Design review of a minibinder for FlgB

The target is the flagellar basal body rod protein FlgB from Lysobacter: MSSEITIDAVRLALGMQEMQARVASTNIANANRPGAQALRVNFSALQQSLGDIASGSGSGDMASELLDAEAALQSAGPIVSGLPINLDQEVGSMVIAGTRYQALGEALSRQFGLMRLAISGRS

The starting design is a 78-residue minibinder: DDDDENSPLGPSNRRAIRKVIELYKKTGKKTEDYSPEDQEKHARIAIKIIVAIVNGDSPEVIDSLYDEARKLLERASA

In silico complex, binder last:
Amino acid sequence: MSSEITIDAVRLALGMQEMQARVASTNIANANRPGAQALRVNFSALQQSLGDIASGSGSGDMASELLDAEAALQSAGPIVSGLPINLDQEVGSMVIAGTRYQALGEALSRQFGLMRLAISGRS
Amino acid sequence: DDDDENSPLGPSNRRAIRKVIELYKKTGKKTEDYSPEDQEKHARIAIKIIVAIVNGDSPEVIDSLYDEARKLLERASA
Repeated sequence: MSSEITIDAVRLALGMQEMQARVASTNIANANRPGAQALRVNFSALQQSLGDIASGSGSGDMASELLDAEAALQSAGPIVSGLPINLDQEVGSMVIAGTRYQALGEALSRQFGLMRLAISGRS
Repeated sequence: DDDDENSPLGPSNRRAIRKVIELYKKTGKKTEDYSPEDQEKHARIAIKIIVAIVNGDSPEVIDSLYDEARKLLERASA
């Protein structure tokens, strides 16, 4: 079912941005603590899984590929990085996450509009 | 009013997106008449758009993907 698969993918991408923003927010809150270490997330497995679904490189069962992508999101972190907090980088990461979060909502809204036009054009 | 108040991305944004998801789900039921092949192609283009956004691809790339989606839906509705 194509709309359910798209919704599941959007929810995963929104979850990715949410996790990034929460981790950045935590690092910002800890930035003044001596010896504080930055929390990090690693989205490379999730990005690989979504890319494979988009390109058709996976198994060809998109629902099962989305389950793998969901597992990749759950394993992304957060982890303690061992590195000091860089406040400017964390603020930048939060801004980027917020921008992409809004862009994902706009993308779904725009895709909804395209579907409405196509459906109304049927005879 | 049903969003996670602790989200750093804001509860009003989460509610707005939830509403768009509901509208998309209702409209998507009307594409069930499309062939399974066209439904799969449409889902892949939609996911390409999502991937482009999370990768920070240019607006030109994203607009090209929207154009591809529009053309597919027009053909599938014919």

All structures and binding effects described here are computed predictions, not measurements.

The first candidate makes the mutation S7T in the starting design, our initial template. Binder loop residue Ser7 hydrogen-bonds to target Glu18. If we introduce S7T, we can expect steady binding. Threonine keeps no lasting contact with FlgB, which suggests that this hydrogen bond contributes little.

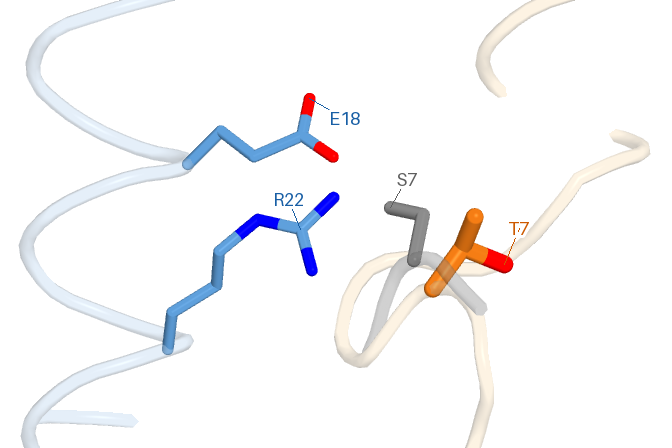
S7T beside target Glu18 and Arg22, with the old side chain gray, the new one orange and target residues blue. In every panel, a dashed line is a polar contact in that particular model; the text follows the consensus of the predictions, so the two can differ.

Y24E and V54I come together. In binder helix 1, Tyr24 lies against target Ser3, Thr6, Ile7, Leu108, Gln111, Phe112 and Met115, while Val54 in helix 2 meets target Met16, Leu104 and Arg100. It seems that the pair is unfavorable to predicted binding. The pose shifts, and although Ile54 retains valine's partners, Glu24 touches only target Ile119. Removing a ring from a largely nonpolar site is the likelier cause.

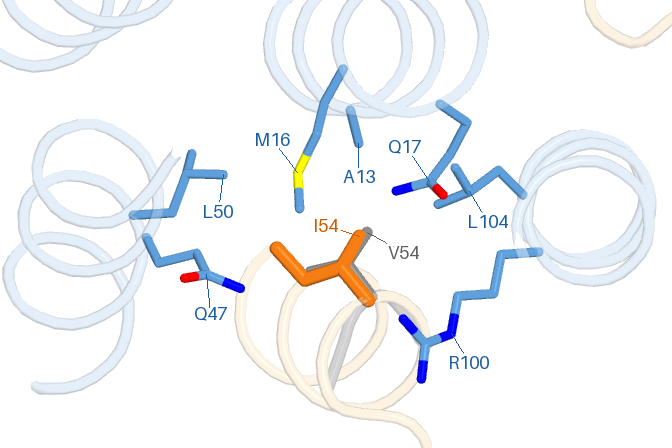
V54I among target Met16, Arg100 and Leu104.

Y34H changes a binder loop tyrosine that grazes target Ala118, Ile119 and Arg122. There is reason to expect that it makes binding neither stronger nor weaker. Histidine finds no stable partner, and nearby contacts are both gained and lost, so this ring appears peripheral.

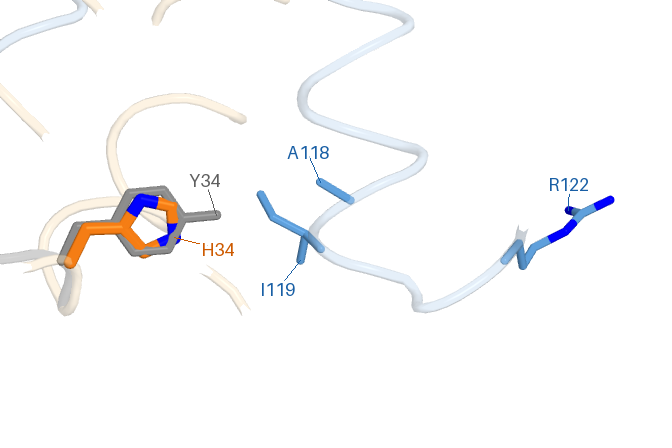
Y34H near target Ala118, Ile119 and Arg122.

The next candidate combines R44E and L73A. Arg44 in binder helix 2 hydrogen-bonds to the backbone of target Ile53 and touches Gly56 and Met62; Leu73 in helix 3 rests on target Leu114 and Met115. If we introduce both, we can expect looser binding. Glu44 keeps only Met62, and Ala73 trades Met115 for target Leu117. The missing hydrogen bond and the smaller nonpolar side chain could each matter.

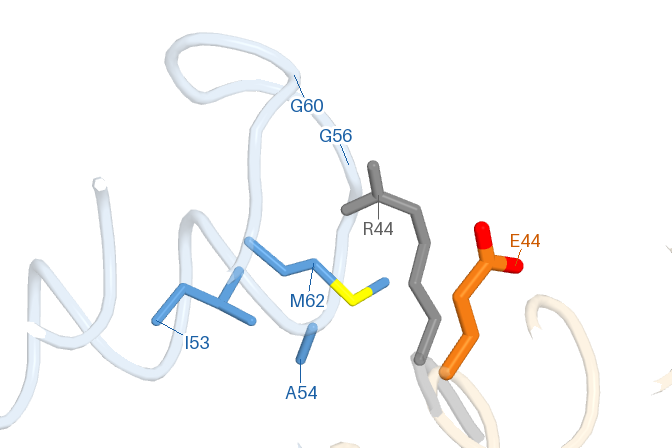
R44E near target Ile53, Gly56 and Met62.

I47H and I49V both fall in binder helix 2, where Ile47 contacts target Ala9, Ile53 and Ala54, and Ile49 brushes target Ala107 and Gln111. The pair seems unfavorable to modelled binding. His47 leaves Ala9 for target Ile5 and Thr6, hydrogen-bonding to the latter, while Val49 stays marginal. A polar ring may suit this nonpolar patch poorly.

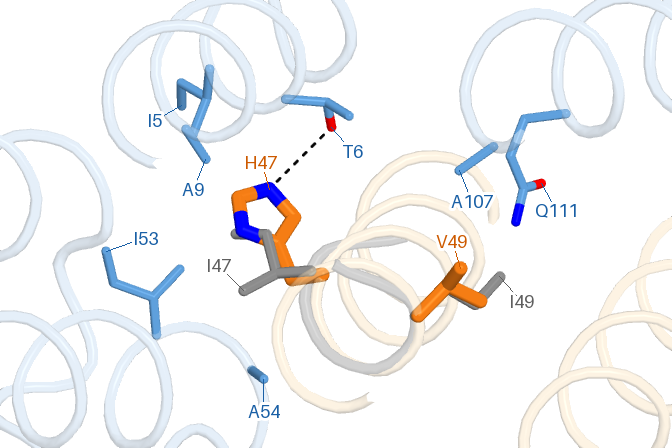
I47H and I49V with target Thr6, Ala9, Ile53 and Gln111.

L9M and G56A alter two binder loops. Leu9 sits on target Glu18, Ala21 and Tyr101, and the binder's Gly56 just reaches target Arg100. There is reason to expect that the pair makes binding much weaker. No reliable pose emerges, so contacts cannot explain the result.

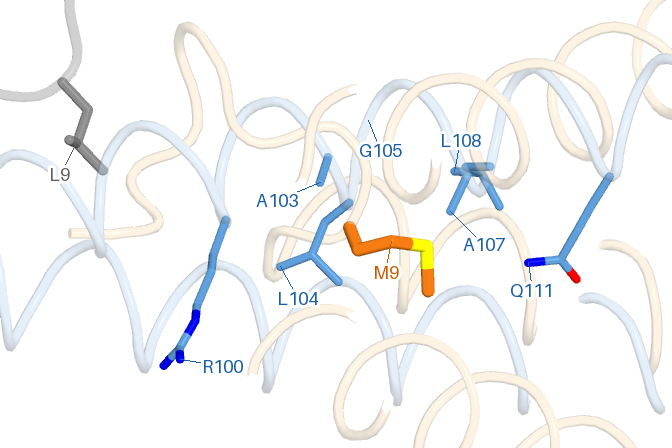
L9M laid onto the template's pose, with target Arg100, Leu104 and Leu108 drawn.

D63E lengthens an acidic side chain in binder helix 3 that forms a salt bridge with target Arg110. If we introduce it, we can expect binding to hold steady. Glutamate preserves the bridge, which apparently tolerates either length.

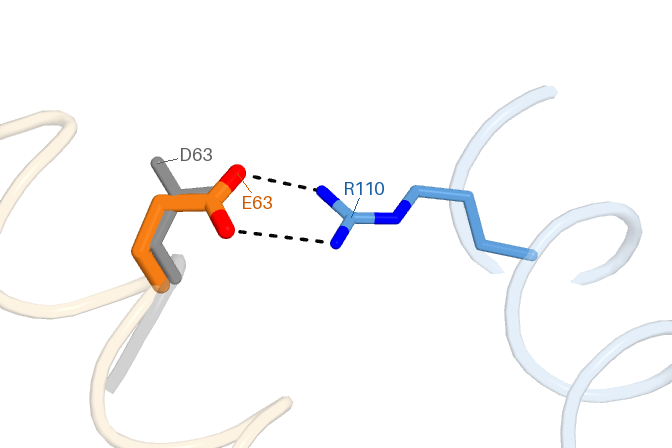
D63E opposite target Arg110.

A43V enlarges a binder helix 2 residue that touches target Ser2 and Met62. It seems that A43V, placed in the template, is favorable to predicted binding. Valine keeps both partners and adds target Ile5, probably filling space that alanine leaves open. This candidate becomes the template.

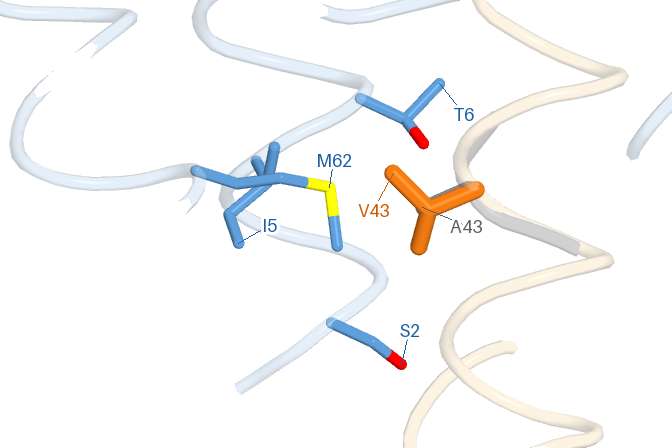
A43V among target Ser2, Ile5 and Met62.

S77N sits at the end of binder helix 3, where serine touches target Ala118. There is reason to expect that it makes binding weaker. Asparagine hydrogen-bonds to the Ala118 backbone and reaches target Arg122, gains that do not explain the decline. Losses elsewhere, including binder His42 against target Met115, may contribute.

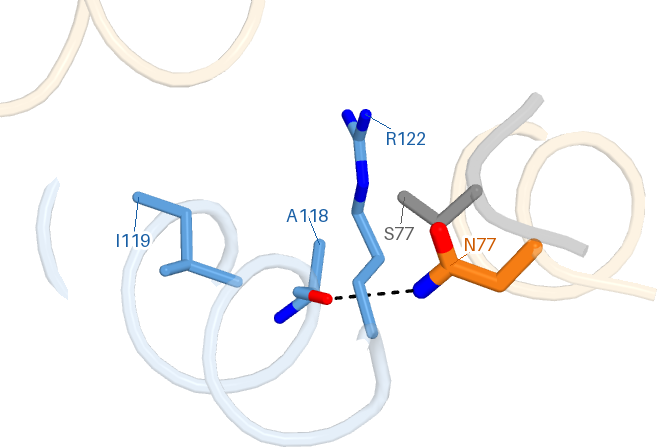
S77N beside target Ala118, Ile119 and Arg122.

V20I adds a carbon to a binder helix 1 residue resting on target Leu108 and Ser109. If we introduce it, we can expect looser binding. Isoleucine keeps both and adds target Phe112, while binder Ile49 loses target Gln111. These contacts offer no clear reason for the drop.

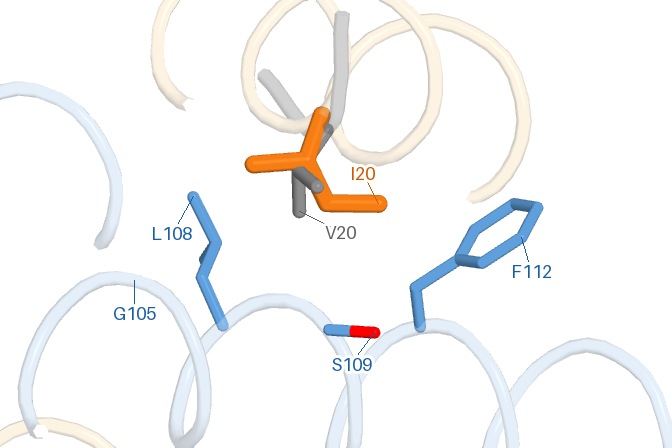
V20I against target Leu108, Ser109 and Phe112.

T31K replaces a binder helix 1 threonine that contacts target Met115. The mutation seems highly unfavorable to computed binding. Lysine leaves Met115 and only skims target Ser2, while binder helix 2 loses contacts with target Thr6 and Gln111. A long, charged side chain may disturb how the helices sit.

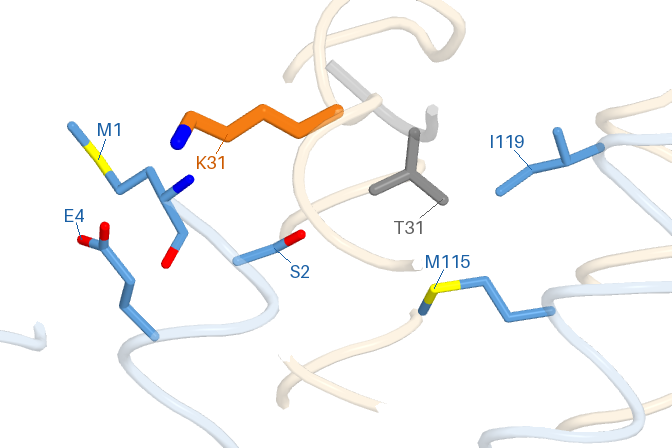
T31K near target Ser2 and Met115.

L9K is paired with R44Q. Binder Leu9 now touches target Gln17, Glu18, Ala21 and Tyr101, and binder Arg44 still bonds to the target's Ile53 backbone. There is reason to expect binding that is neither stronger nor weaker. Lys9 merely grazes target Gln102, and Gln44 keeps target Ala54 and Met62 without the hydrogen bond. A new contact between binder Lys25 and target Glu4 may partly compensate.

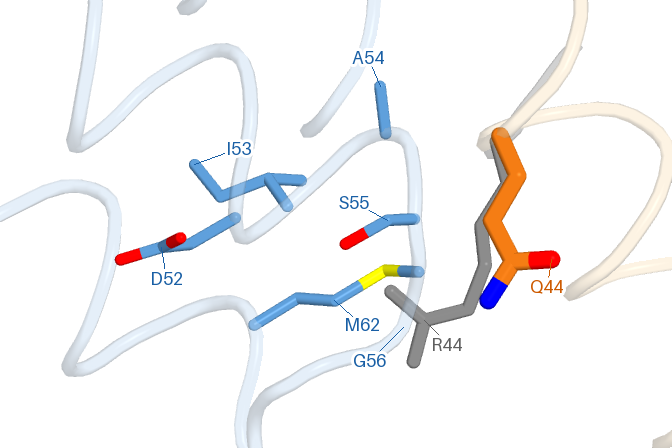
R44Q near target Ile53, Ala54 and Met62.

L9F puts an aromatic ring in that binder loop, where leucine meets target Gln17, Glu18, Ala21 and Tyr101. If we introduce it, we can expect tighter binding. Phenylalanine retains those partners and extends to target Ala97 and Gly98, whose small size plausibly leaves room for a broad ring. Phe9 joins Val43 in the template.

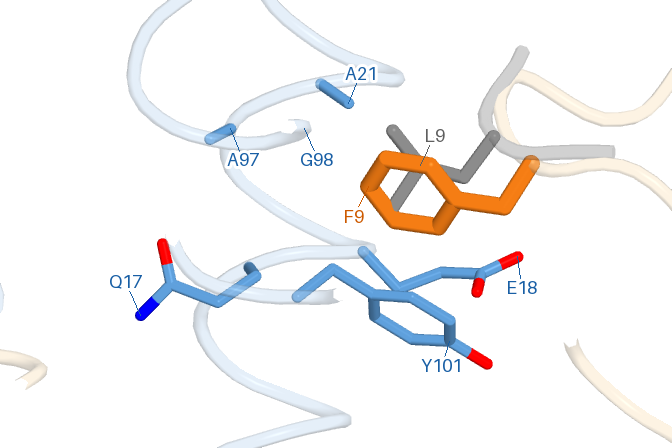
L9F among target Glu18, Ala97, Gly98 and Tyr101.

I17T and V20I share binder helix 1. Ile17 contacts target Leu14, Tyr101 and Gly105, and Val20 contacts target Leu108 and Ser109. It seems that the pair is inconsequential for predicted binding. Thr17 makes only faint contact, while Ile20 again reaches target Phe112. Since V20I alone is unfavorable in the earlier template, its effect may depend on its surroundings.

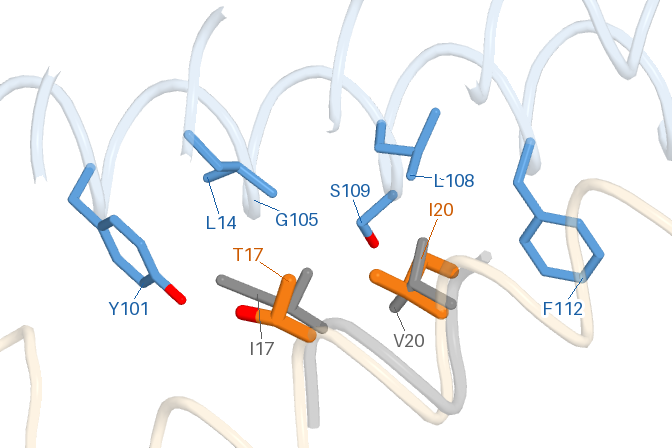
V20I and I17T with target Leu14, Tyr101, Leu108 and Phe112.

S77N returns in the Phe9 template, where binder Ser77 still touches target Ala118. There is reason to expect that it leaves binding about the same. Asparagine adds target Ile119 and Arg122, this time without the hydrogen bond. Extra contacts at this helix end appear to buy nothing in either template.

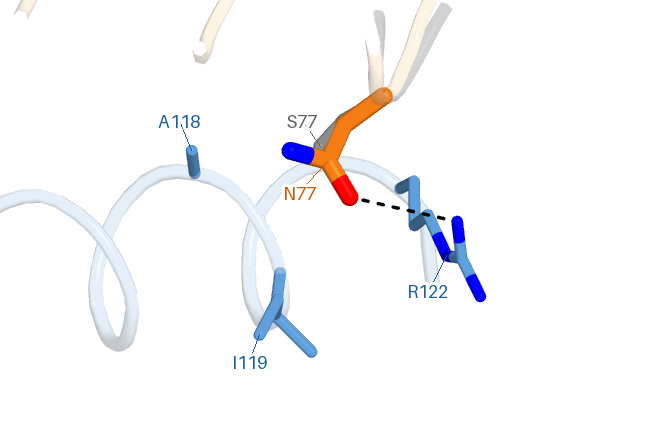
S77N with target Ala118, Ile119 and Arg122.

F9L comes with G28D. Binder Phe9 covers its patch around target Tyr101, and Gly28 in helix 1 lightly touches target Ser3 and Met115. If we introduce both, we can expect much looser binding. Leu9 gives up target Ala97 and Gly98, while Asp28 hydrogen-bonds to target Ser2 and Ser3. Losing the ring probably explains part of the drop, and confining a charge where glycine sat may add to it.

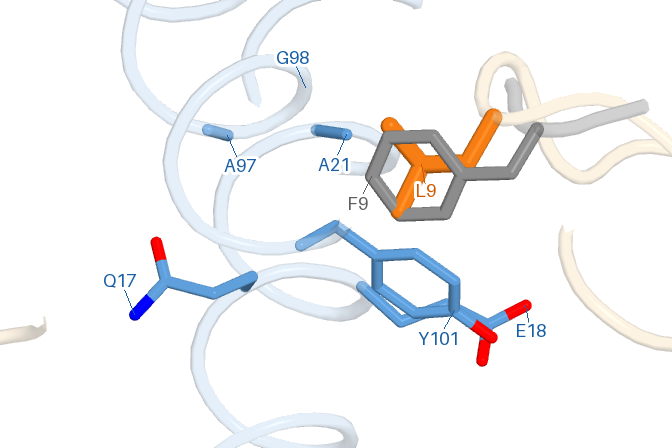
F9L among target Ala21, Ala97, Gly98 and Tyr101.

Y24K and I50V change binder Tyr24, which spans the site around target Ile7 and Phe112, and Ile50 in helix 2, which meets target Ala9, Val10 and Leu104. The pair seems strongly unfavorable to modelled binding. Lys24 forms a salt bridge with target Glu4 but keeps only Ile7 and Phe112 of tyrosine's partners, and Val50 loses Ala9. As with Y24E, the missing ring is the main suspect, though neither mutation is tested alone.

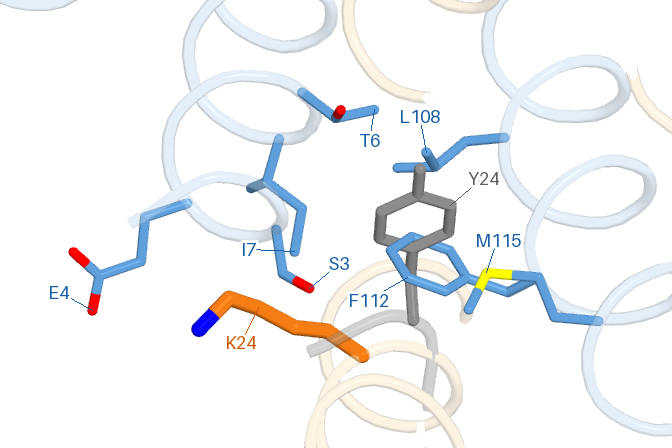
Y24K near target Glu4, Ile7 and Phe112.

I21M is combined with I50T. Ile21 in binder helix 1 touches target Ile7, Arg11 and Leu108, while binder Ile50 lies on target Ala9, Val10 and Leu104. There is reason to expect that the pair makes binding stronger. Met21 keeps the same partners, Thr50 makes only light contact, and binder Lys25 reaches target Glu4. Flexible methionine may fit more comfortably, but the contacts do not settle which mutation helps. Both enter the template.

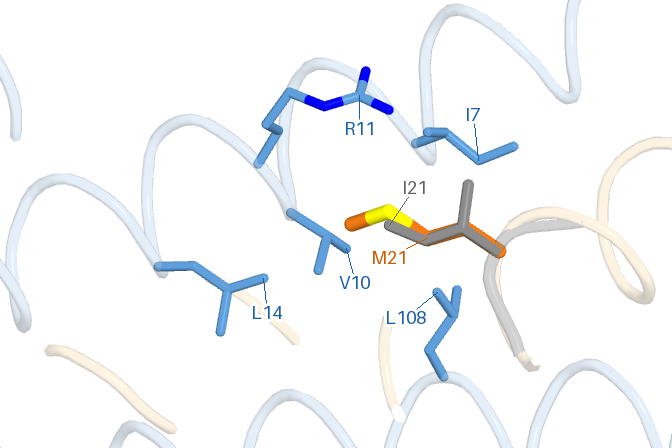
I21M among target Ile7, Arg11 and Leu108.

G56W replaces the binder loop glycine that grazes target Arg100. If we introduce it, we can expect much looser binding. Tryptophan lies against target Ile96, Thr99 and Arg100, but binder Val54 loses target Leu104, and binder Lys25 loses its salt bridge to target Glu4. The loop may need glycine's backbone freedom, which would also fit the candidate containing G56A.

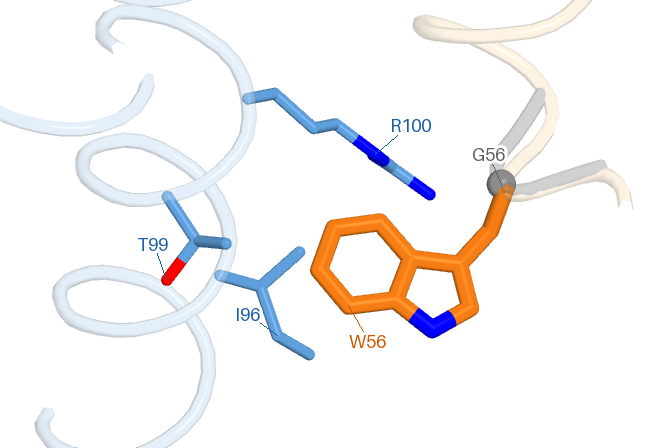
G56W beside target Ile96, Thr99 and Arg100.

The best design carries L9F, I21M, A43V and I50T, and is predicted to bind far better than the starting design: DDDDENSPFGPSNRRAIRKVMELYKKTGKKTEDYSPEDQEKHVRIAIKITVAIVNGDSPEVIDSLYDEARKLLERASA

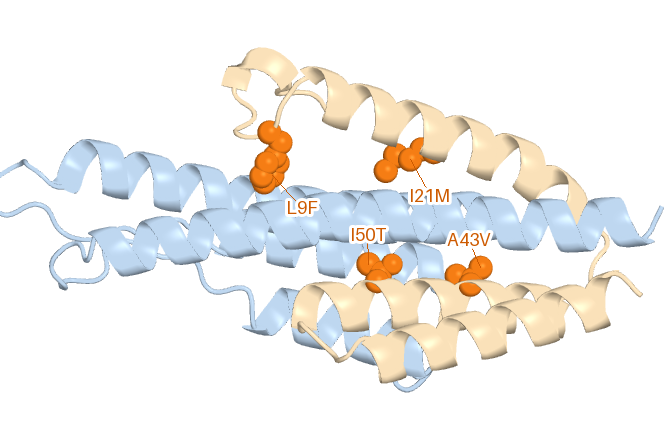
The final complex, with FlgB pale blue, the binder pale orange and the mutated side chains as orange spheres.

The predictions favor a binder that covers FlgB's helices with well-fitted nonpolar side chains. On the binder, that means phenylalanine at position 9 reaching target Ala97 and Gly98, tyrosine at 24 spanning target Ile7 and Phe112, and valine at 43 against target Ile5 and Met62. Binder Met21 and Thr50 are favored as a pair. Its Gly28, Ile47 and Leu73 are worth keeping, though the evidence comes from paired mutations, and either acidic residue serves at 63 opposite target Arg110.

The predictions argue against lysine at binder position 31 and tryptophan at 56, and less directly against charges at 24 and 28. They give no reason to enlarge binder Val20 or Ser77, where added contacts bring no predicted gain.